User: A lone tryptophan sits in the site I want to cover, on a helix beside two aspartates. The target is a CdiI immunity protein domain-containing protein from Sporomusaceae, and the binder is an 89-residue minibinder.

Target sequence: MTPEWKELKNFLGGTFHQDITSPEEALEDYIESVDKDWIQTIMDITNSFLESNLTEEEKNKFIQTYAEIYFPAVGRKPVEWLEDVAIRFKKSLSDRDKGNKVIR

Starting binder: NEAAEDLRRYRAYDYEVDTLIRRSLKRLRKHGIPYEDFSGDAKREFEELQKMGREIVKEILEDPDIDYYFLIKRFRKELRKFARKVLAQ

How do they meet?

Model: Every structure and binding effect here is inferred by computation, not observed in an experiment. The binder's first helix lies against that tryptophan, W38, and target residues including Y30 and V34. Its third helix runs past target N10, G13 and H17. Each step is compared with the baseline, the best design so far.

User: What does Y15H do, in the binder's first helix?

Model: It underperforms the start by a wide margin in silico. Tyrosine rests against target Y30, S33 and V34 and hydrogen-bonds to the D29 backbone. Histidine packs and hydrogen-bonds with S33 alone, which probably compensates poorly for the lost nonpolar contact.

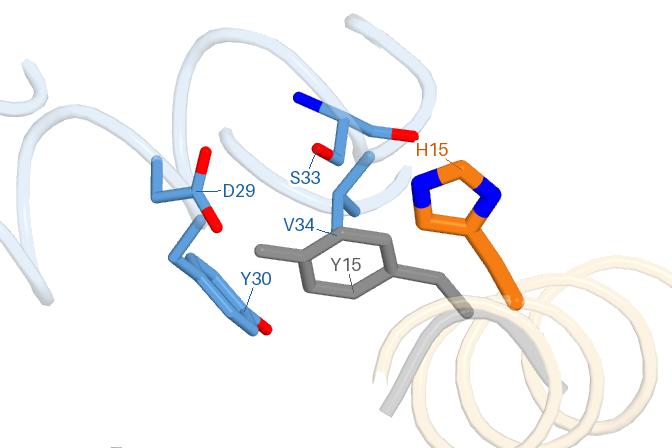
Binder mutation Y15H, with the old side chain gray, the new one orange, and target D29, Y30, S33 and V34 blue. Dashes in these pictures mark polar contacts in a single prediction; the discussion ignores those that don't recur across predictions.

User: And Y13K/Y68H, in the first and third helices?

Model: That design is far less likely to bind, by the model. In the baseline, binder Y13 hydrogen-bonds to target E7 and N10, and binder Y68 leans on that same N10. The mutant cannot be placed reliably, so its contacts are unknown and neither mutation can be singled out.

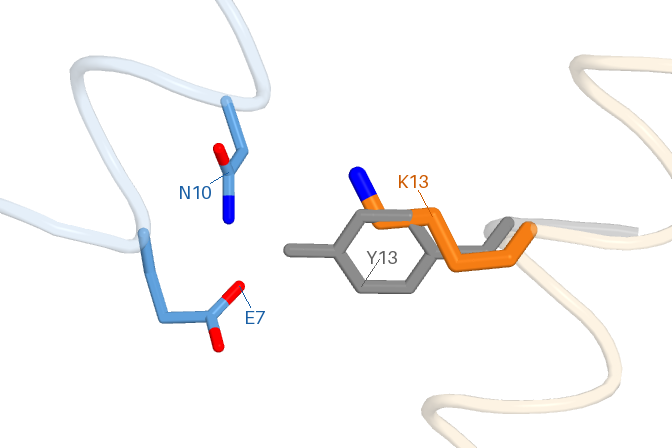
Binder Y13K beside target E7 and N10.

User: How about Y13M with I66L, in the loop before the third helix?

Model: Y13M/I66L also underperforms badly in silico, with no trustworthy bound arrangement. Methionine lacks the hydroxyl that suits tyrosine to target E7 and N10. Binder I66 bonds to target K6 through its backbone, as leucine could too, so position 13 is the likelier cause, though it is not isolated.

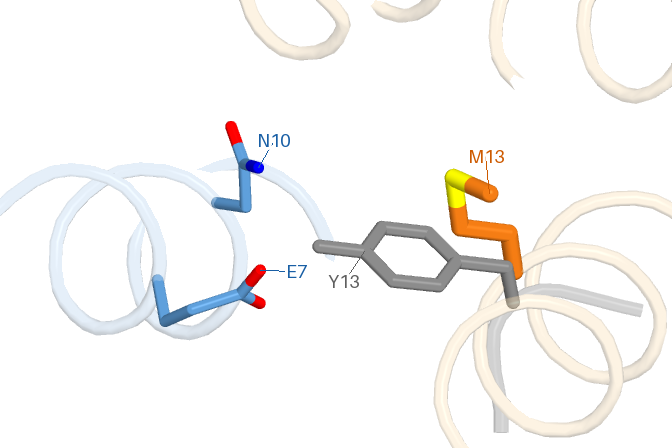
Binder Y13M with target E7 and N10.

User: What happens with Y68H/Y69F, neighbors in the third helix?

Model: By the model, binding becomes much less likely. Binder Y68 touches target N10, while Y69 lies against target K9, G13 and Y66 and hydrogen-bonds to the T65 backbone. Histidine shrinks one ring and phenylalanine removes the other's hydroxyl. Either could matter, as the mutant's position is too uncertain to read.

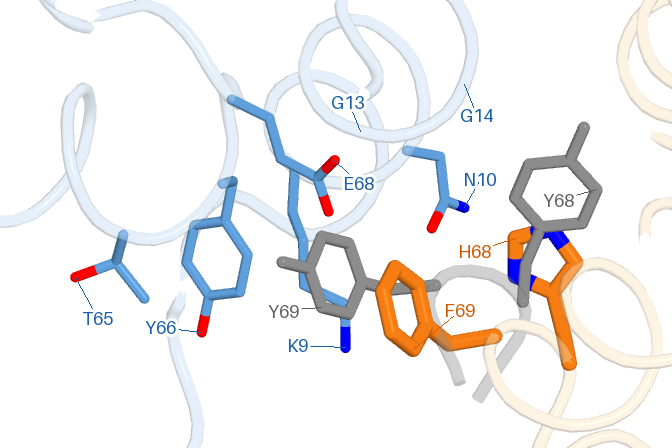
Binder Y68H/Y69F among target K9, N10, G13, G14, T65, Y66 and E68.

User: And Y69A alone?

Model: It underperforms heavily in silico, so the start remains the baseline. No dependable complex emerges, but a methyl group could hardly span target K9, G13 and Y66. This single mutation suggests that the tyrosine anchors the third helix.

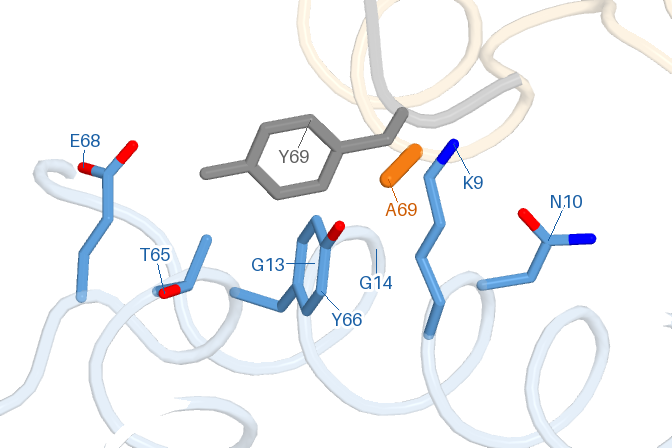
Binder Y69A facing target K9, N10, G13, G14, T65, Y66 and E68.

User: What about R8L/R76Q, in the first and third helices?

Model: This step outperforms the start in silico and becomes the baseline. Binder L8 gives up arginine's salt bridge to target D37, stays against D35 and D37, and adds W38, whose ring suits a nonpolar neighbor. Binder Q76 keeps arginine's bond to the target G13 backbone and its contact with H17.

Elsewhere, binder E16 meets target Y30, binder L20 meets target H17, and binder R27 pairs with target D19. The credit cannot be divided between the mutations.

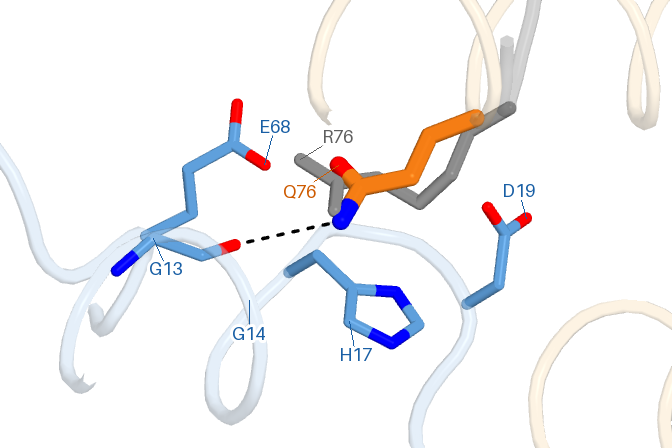
Binder R76Q near target G13, G14, H17, D19 and E68.

User: How does Y15A fare on that baseline?

Model: It is more likely to bind, by the model, and is carried forward. Alanine touches only target S33, giving up tyrosine's contacts with D29, Y30 and V34. Packing of binder Y13 on target N10 and binder E16 on target Y30 also goes.

In exchange, binder E16 and Q76 gain hydrogen bonds to the target backbone at T15 and G14 respectively, and binder R23 gains a salt bridge to target E25. Perhaps a small residue lets the helix settle better, whereas histidine keeps bulk without tyrosine's reach.

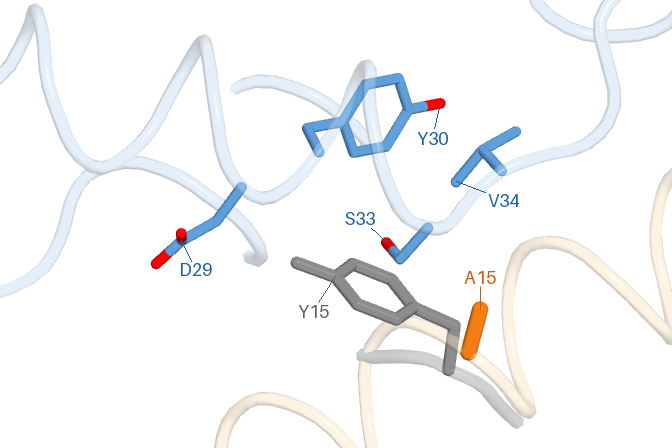
Binder Y15A opposite target D29, Y30, S33 and V34.

User: What comes of E16I/D18M, both in the first helix?

Model: The pair underperforms sharply in silico. Isoleucine keeps the contact with target G14 and adds Y30, but cannot form glutamate's hydrogen bonds to T15. The binder's third helix also loses contacts with target G13 and G14. Binder position 18 has no lasting partner either way, so the lost polarity at 16 is the likelier cause.

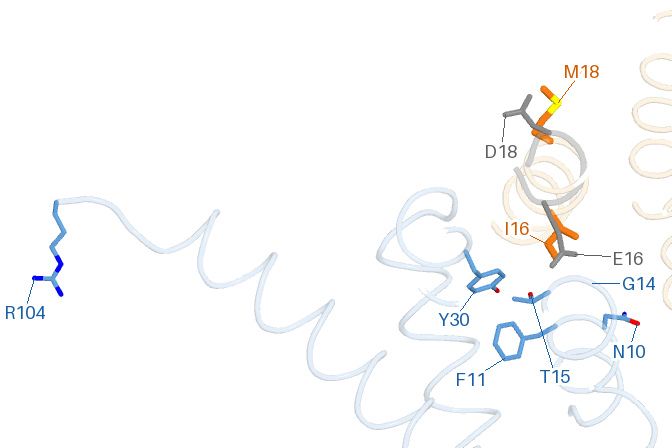
Binder E16I/D18M with target N10, F11, G14, T15, Y30 and R104.

User: And E62A, in the second helix?

Model: It is about level with the baseline in silico and is not kept. Neither glutamate nor alanine steadily touches the target from there.

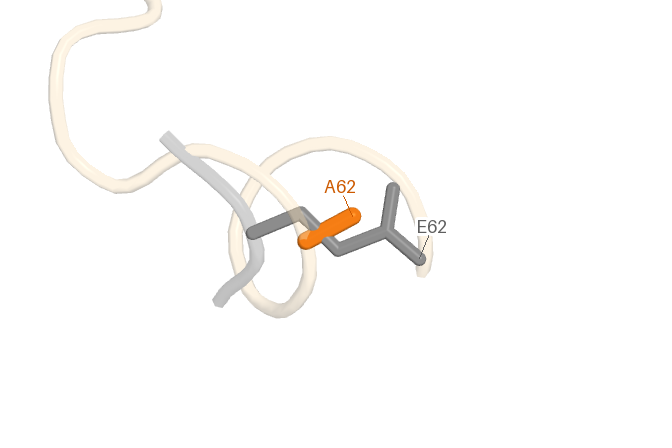
Binder E62A, with no target residue near enough to draw.

User: What does T19L do in the first helix?

Model: Binding is about as likely as before, by the model, so threonine stays. Both side chains lie against target D29. New contacts, including a hydrogen bond from binder R22 to target S33, may offset those lost with target V34 and E25.

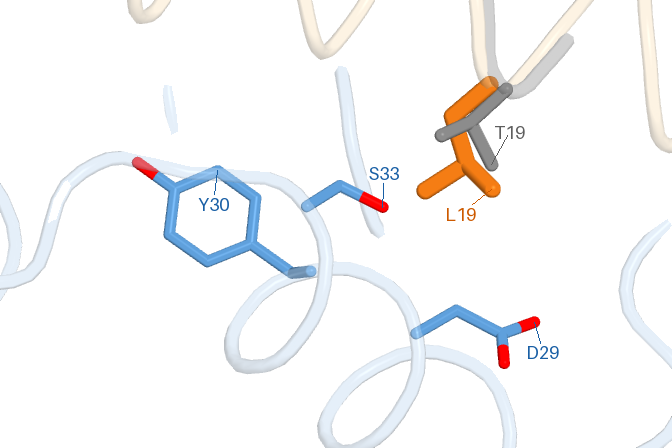
Binder T19L alongside target D29, Y30 and S33.

User: How about L8K/Q76G?

Model: The model makes this design far less likely to bind. Lysine stays against target D37 but leaves D35. Glycine loses glutamine's bonds to the target G13 and G14 backbone and its packing on H17, only grazing D19. Binder K73 also lets go of target G13. Glycine may loosen the helix as well, although both mutations could contribute.

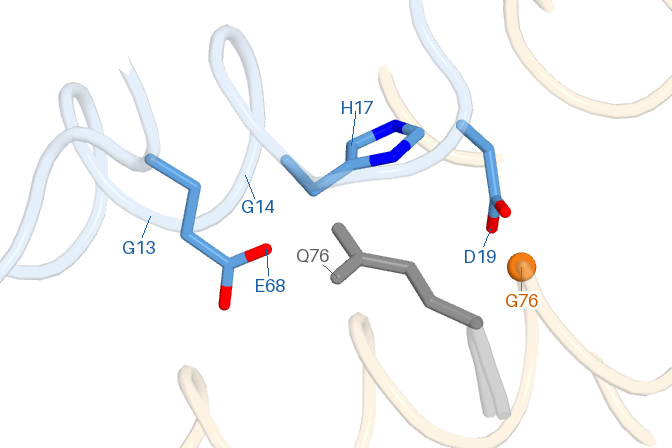
Binder Q76G with target G13, G14, H17, D19 and E68.

User: And A15H?

Model: It underperforms greatly in silico, and alanine stays. Histidine touches target V34 as well as S33, yet the bonds to target T15, G14 and E25 that arrived with alanine disappear. That reversal supports the idea that bulk here shifts how the binder sits.

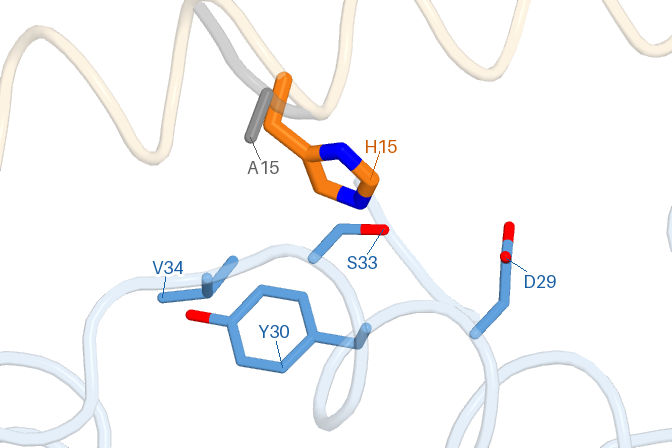
Binder A15H against target D29, Y30, S33 and V34.

User: What is the result of E16Q/Y68W?

Model: It outperforms the baseline in silico, and both mutations are carried forward. Binder Q16 still touches target G14 and hydrogen-bonds to T15. It trades the T15 backbone bond for bonds to the backbone of target N10 and F11, and adds packing on Y30. Unlike glutamate, an amide can donate hydrogen bonds to backbone carbonyls, and it avoids burying a charge.

Binder W68 rests on target N10 as tyrosine did. The visible changes center on glutamine, but the larger ring may help too.

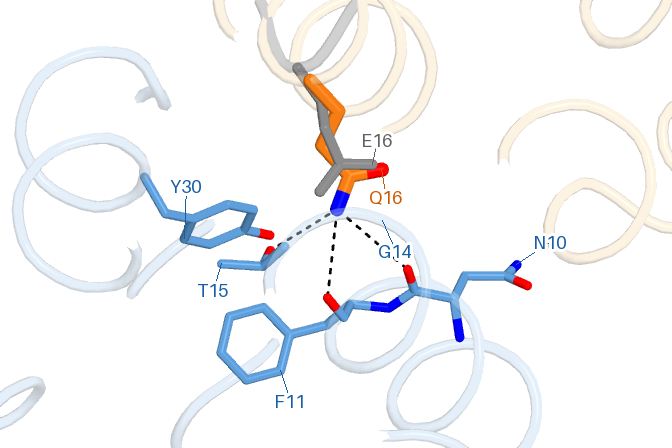
Binder E16Q among target N10, F11, G14, T15 and Y30.

User: What about R9K/R22K, in the first helix?

Model: The step roughly ties in silico and is not adopted. Binder K9 still lies against target E7 and W38, but without arginine's salt bridge to E7. Binder position 22 loses only a marginal touch on target D29. That salt bridge appears dispensable.

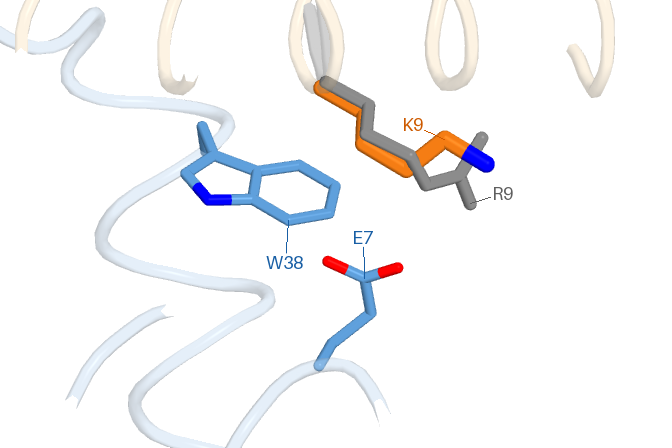
Binder R9K beside target E7 and W38.

User: And A15S/R27D, along the same helix?

Model: By the model, it is about equally likely to bind, so the baseline holds. Serine remains small, touching target S33 and adding a bond to its backbone. Binder R27 rests on target D19, whereas aspartate merely brushes D19 and T21. Both mutations may be neutral, or their effects may cancel.

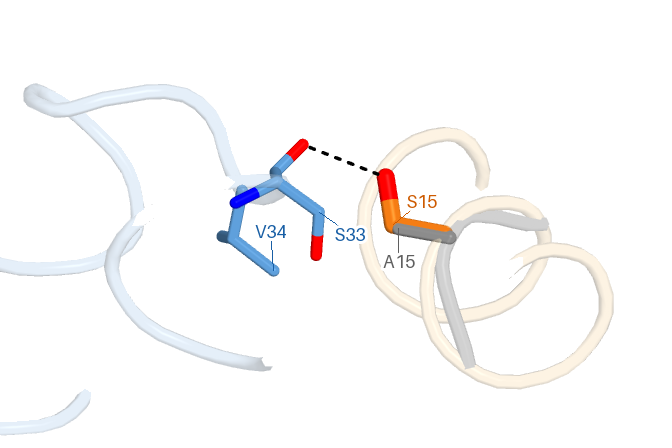
Binder A15S next to target S33 and V34.

User: How does R23N, also in that helix, compare?

Model: It makes little difference in silico and is left out. Arginine forms salt bridges with target E25 and D29, while asparagine only hydrogen-bonds to D29. A neutral polar contact seems sufficient here.

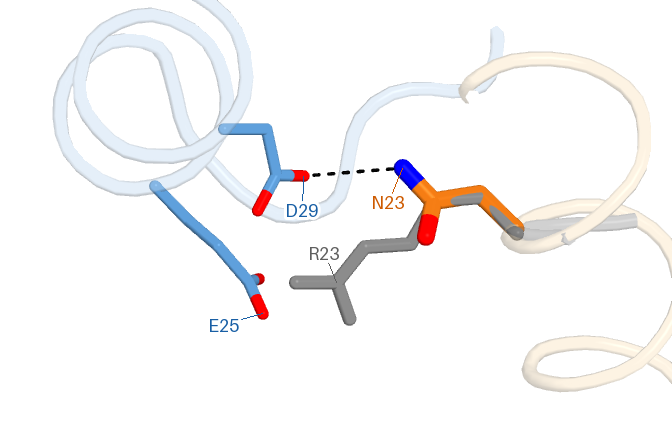
Binder R23N facing target E25 and D29.

User: What does R11A/R27K do?

Model: The likelihood of binding is essentially unchanged, by the model, and the baseline stays. Alanine drops the salt bridge to target D35, and lysine replaces packing on target D19 with a bond to its backbone. Unless these offset each other, that bridge probably adds little.

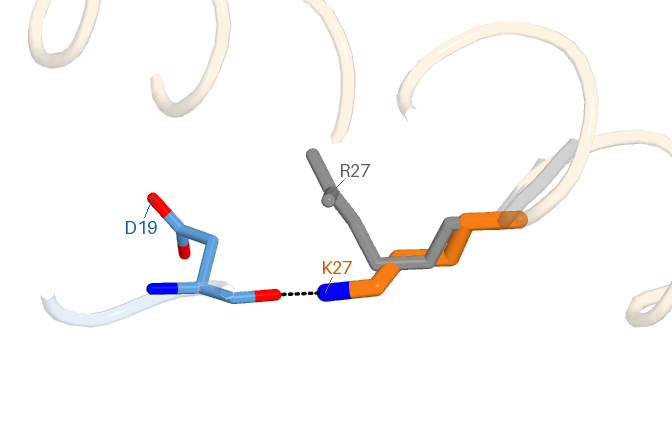
Binder R27K near target D19.

User: And L8F/L20I, both in the first helix?

Model: This pair underperforms in silico and is dropped. Phenylalanine keeps target D35 and D37 but loses leucine's contact with W38. Binder L20 sits against target H17, whereas isoleucine only skims H17 and G14. Binder E5 gains a bond to target T41, but binder T19 and R23 lose target D29 and E25 respectively. Shape may matter as much as hydrophobicity, though neither mutation is isolated.

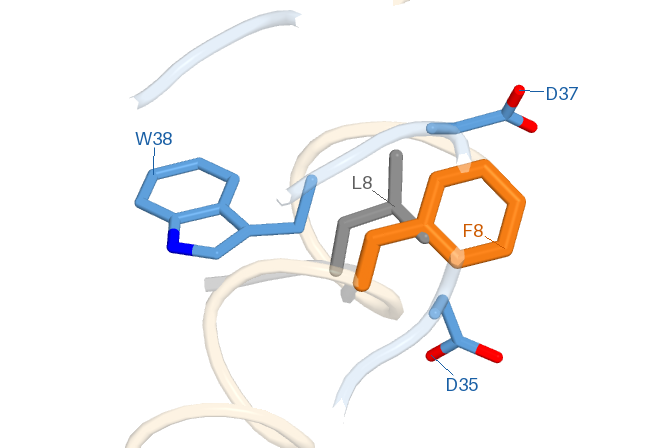
Binder L8F with target D35, D37 and W38.

User: Which design is best overall?

Model: It is the one carrying R8L/Y15A/E16Q/Y68W/R76Q, which far outperforms the start in silico and has a confidently predicted interface.

Final binder: NEAAEDLLRYRAYDAQVDTLIRRSLKRLRKHGIPYEDFSGDAKREFEELQKMGREIVKEILEDPDIDWYFLIKRFQKELRKFARKVLAQ

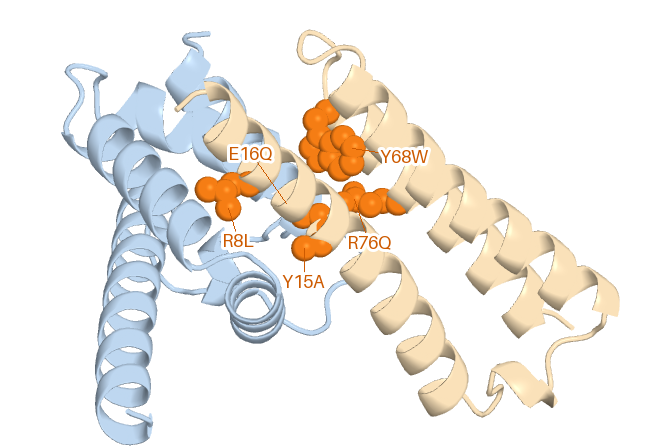
The whole final complex, with the target pale blue, the binder pale orange, and side chains that differ from the start as orange spheres.

User: So what does this target want from a binder?

Model: The predictions favor hydrogen bonds to the target backbone from N10 to G14, with close packing around them. On the binder's first helix, that means glutamine at 16 beside a small residue at 15, either alanine or probably serine. They also favor tyrosine at 13 for target E7 and N10, and leucines at 8 and 20 for target W38 and H17.

On the binder's third helix, they favor a large aromatic at 68 over target N10, tyrosine at 69 across target K9, G13 and Y66, and glutamine at 76 reaching target G13 and H17. Of these preferences, only those at 15 and 69 rest on single mutations.

The salt bridges from binder positions 9, 11 and 23 appear replaceable, at least separately, and positions 19 and 62 tolerate the changes tried. The predictions argue against histidine at 15 and alanine at 69. Less certainly, because the mutations come in pairs, they also disfavor replacing tyrosine at 13, a nonpolar residue at 16, histidine at 68 and glycine at 76.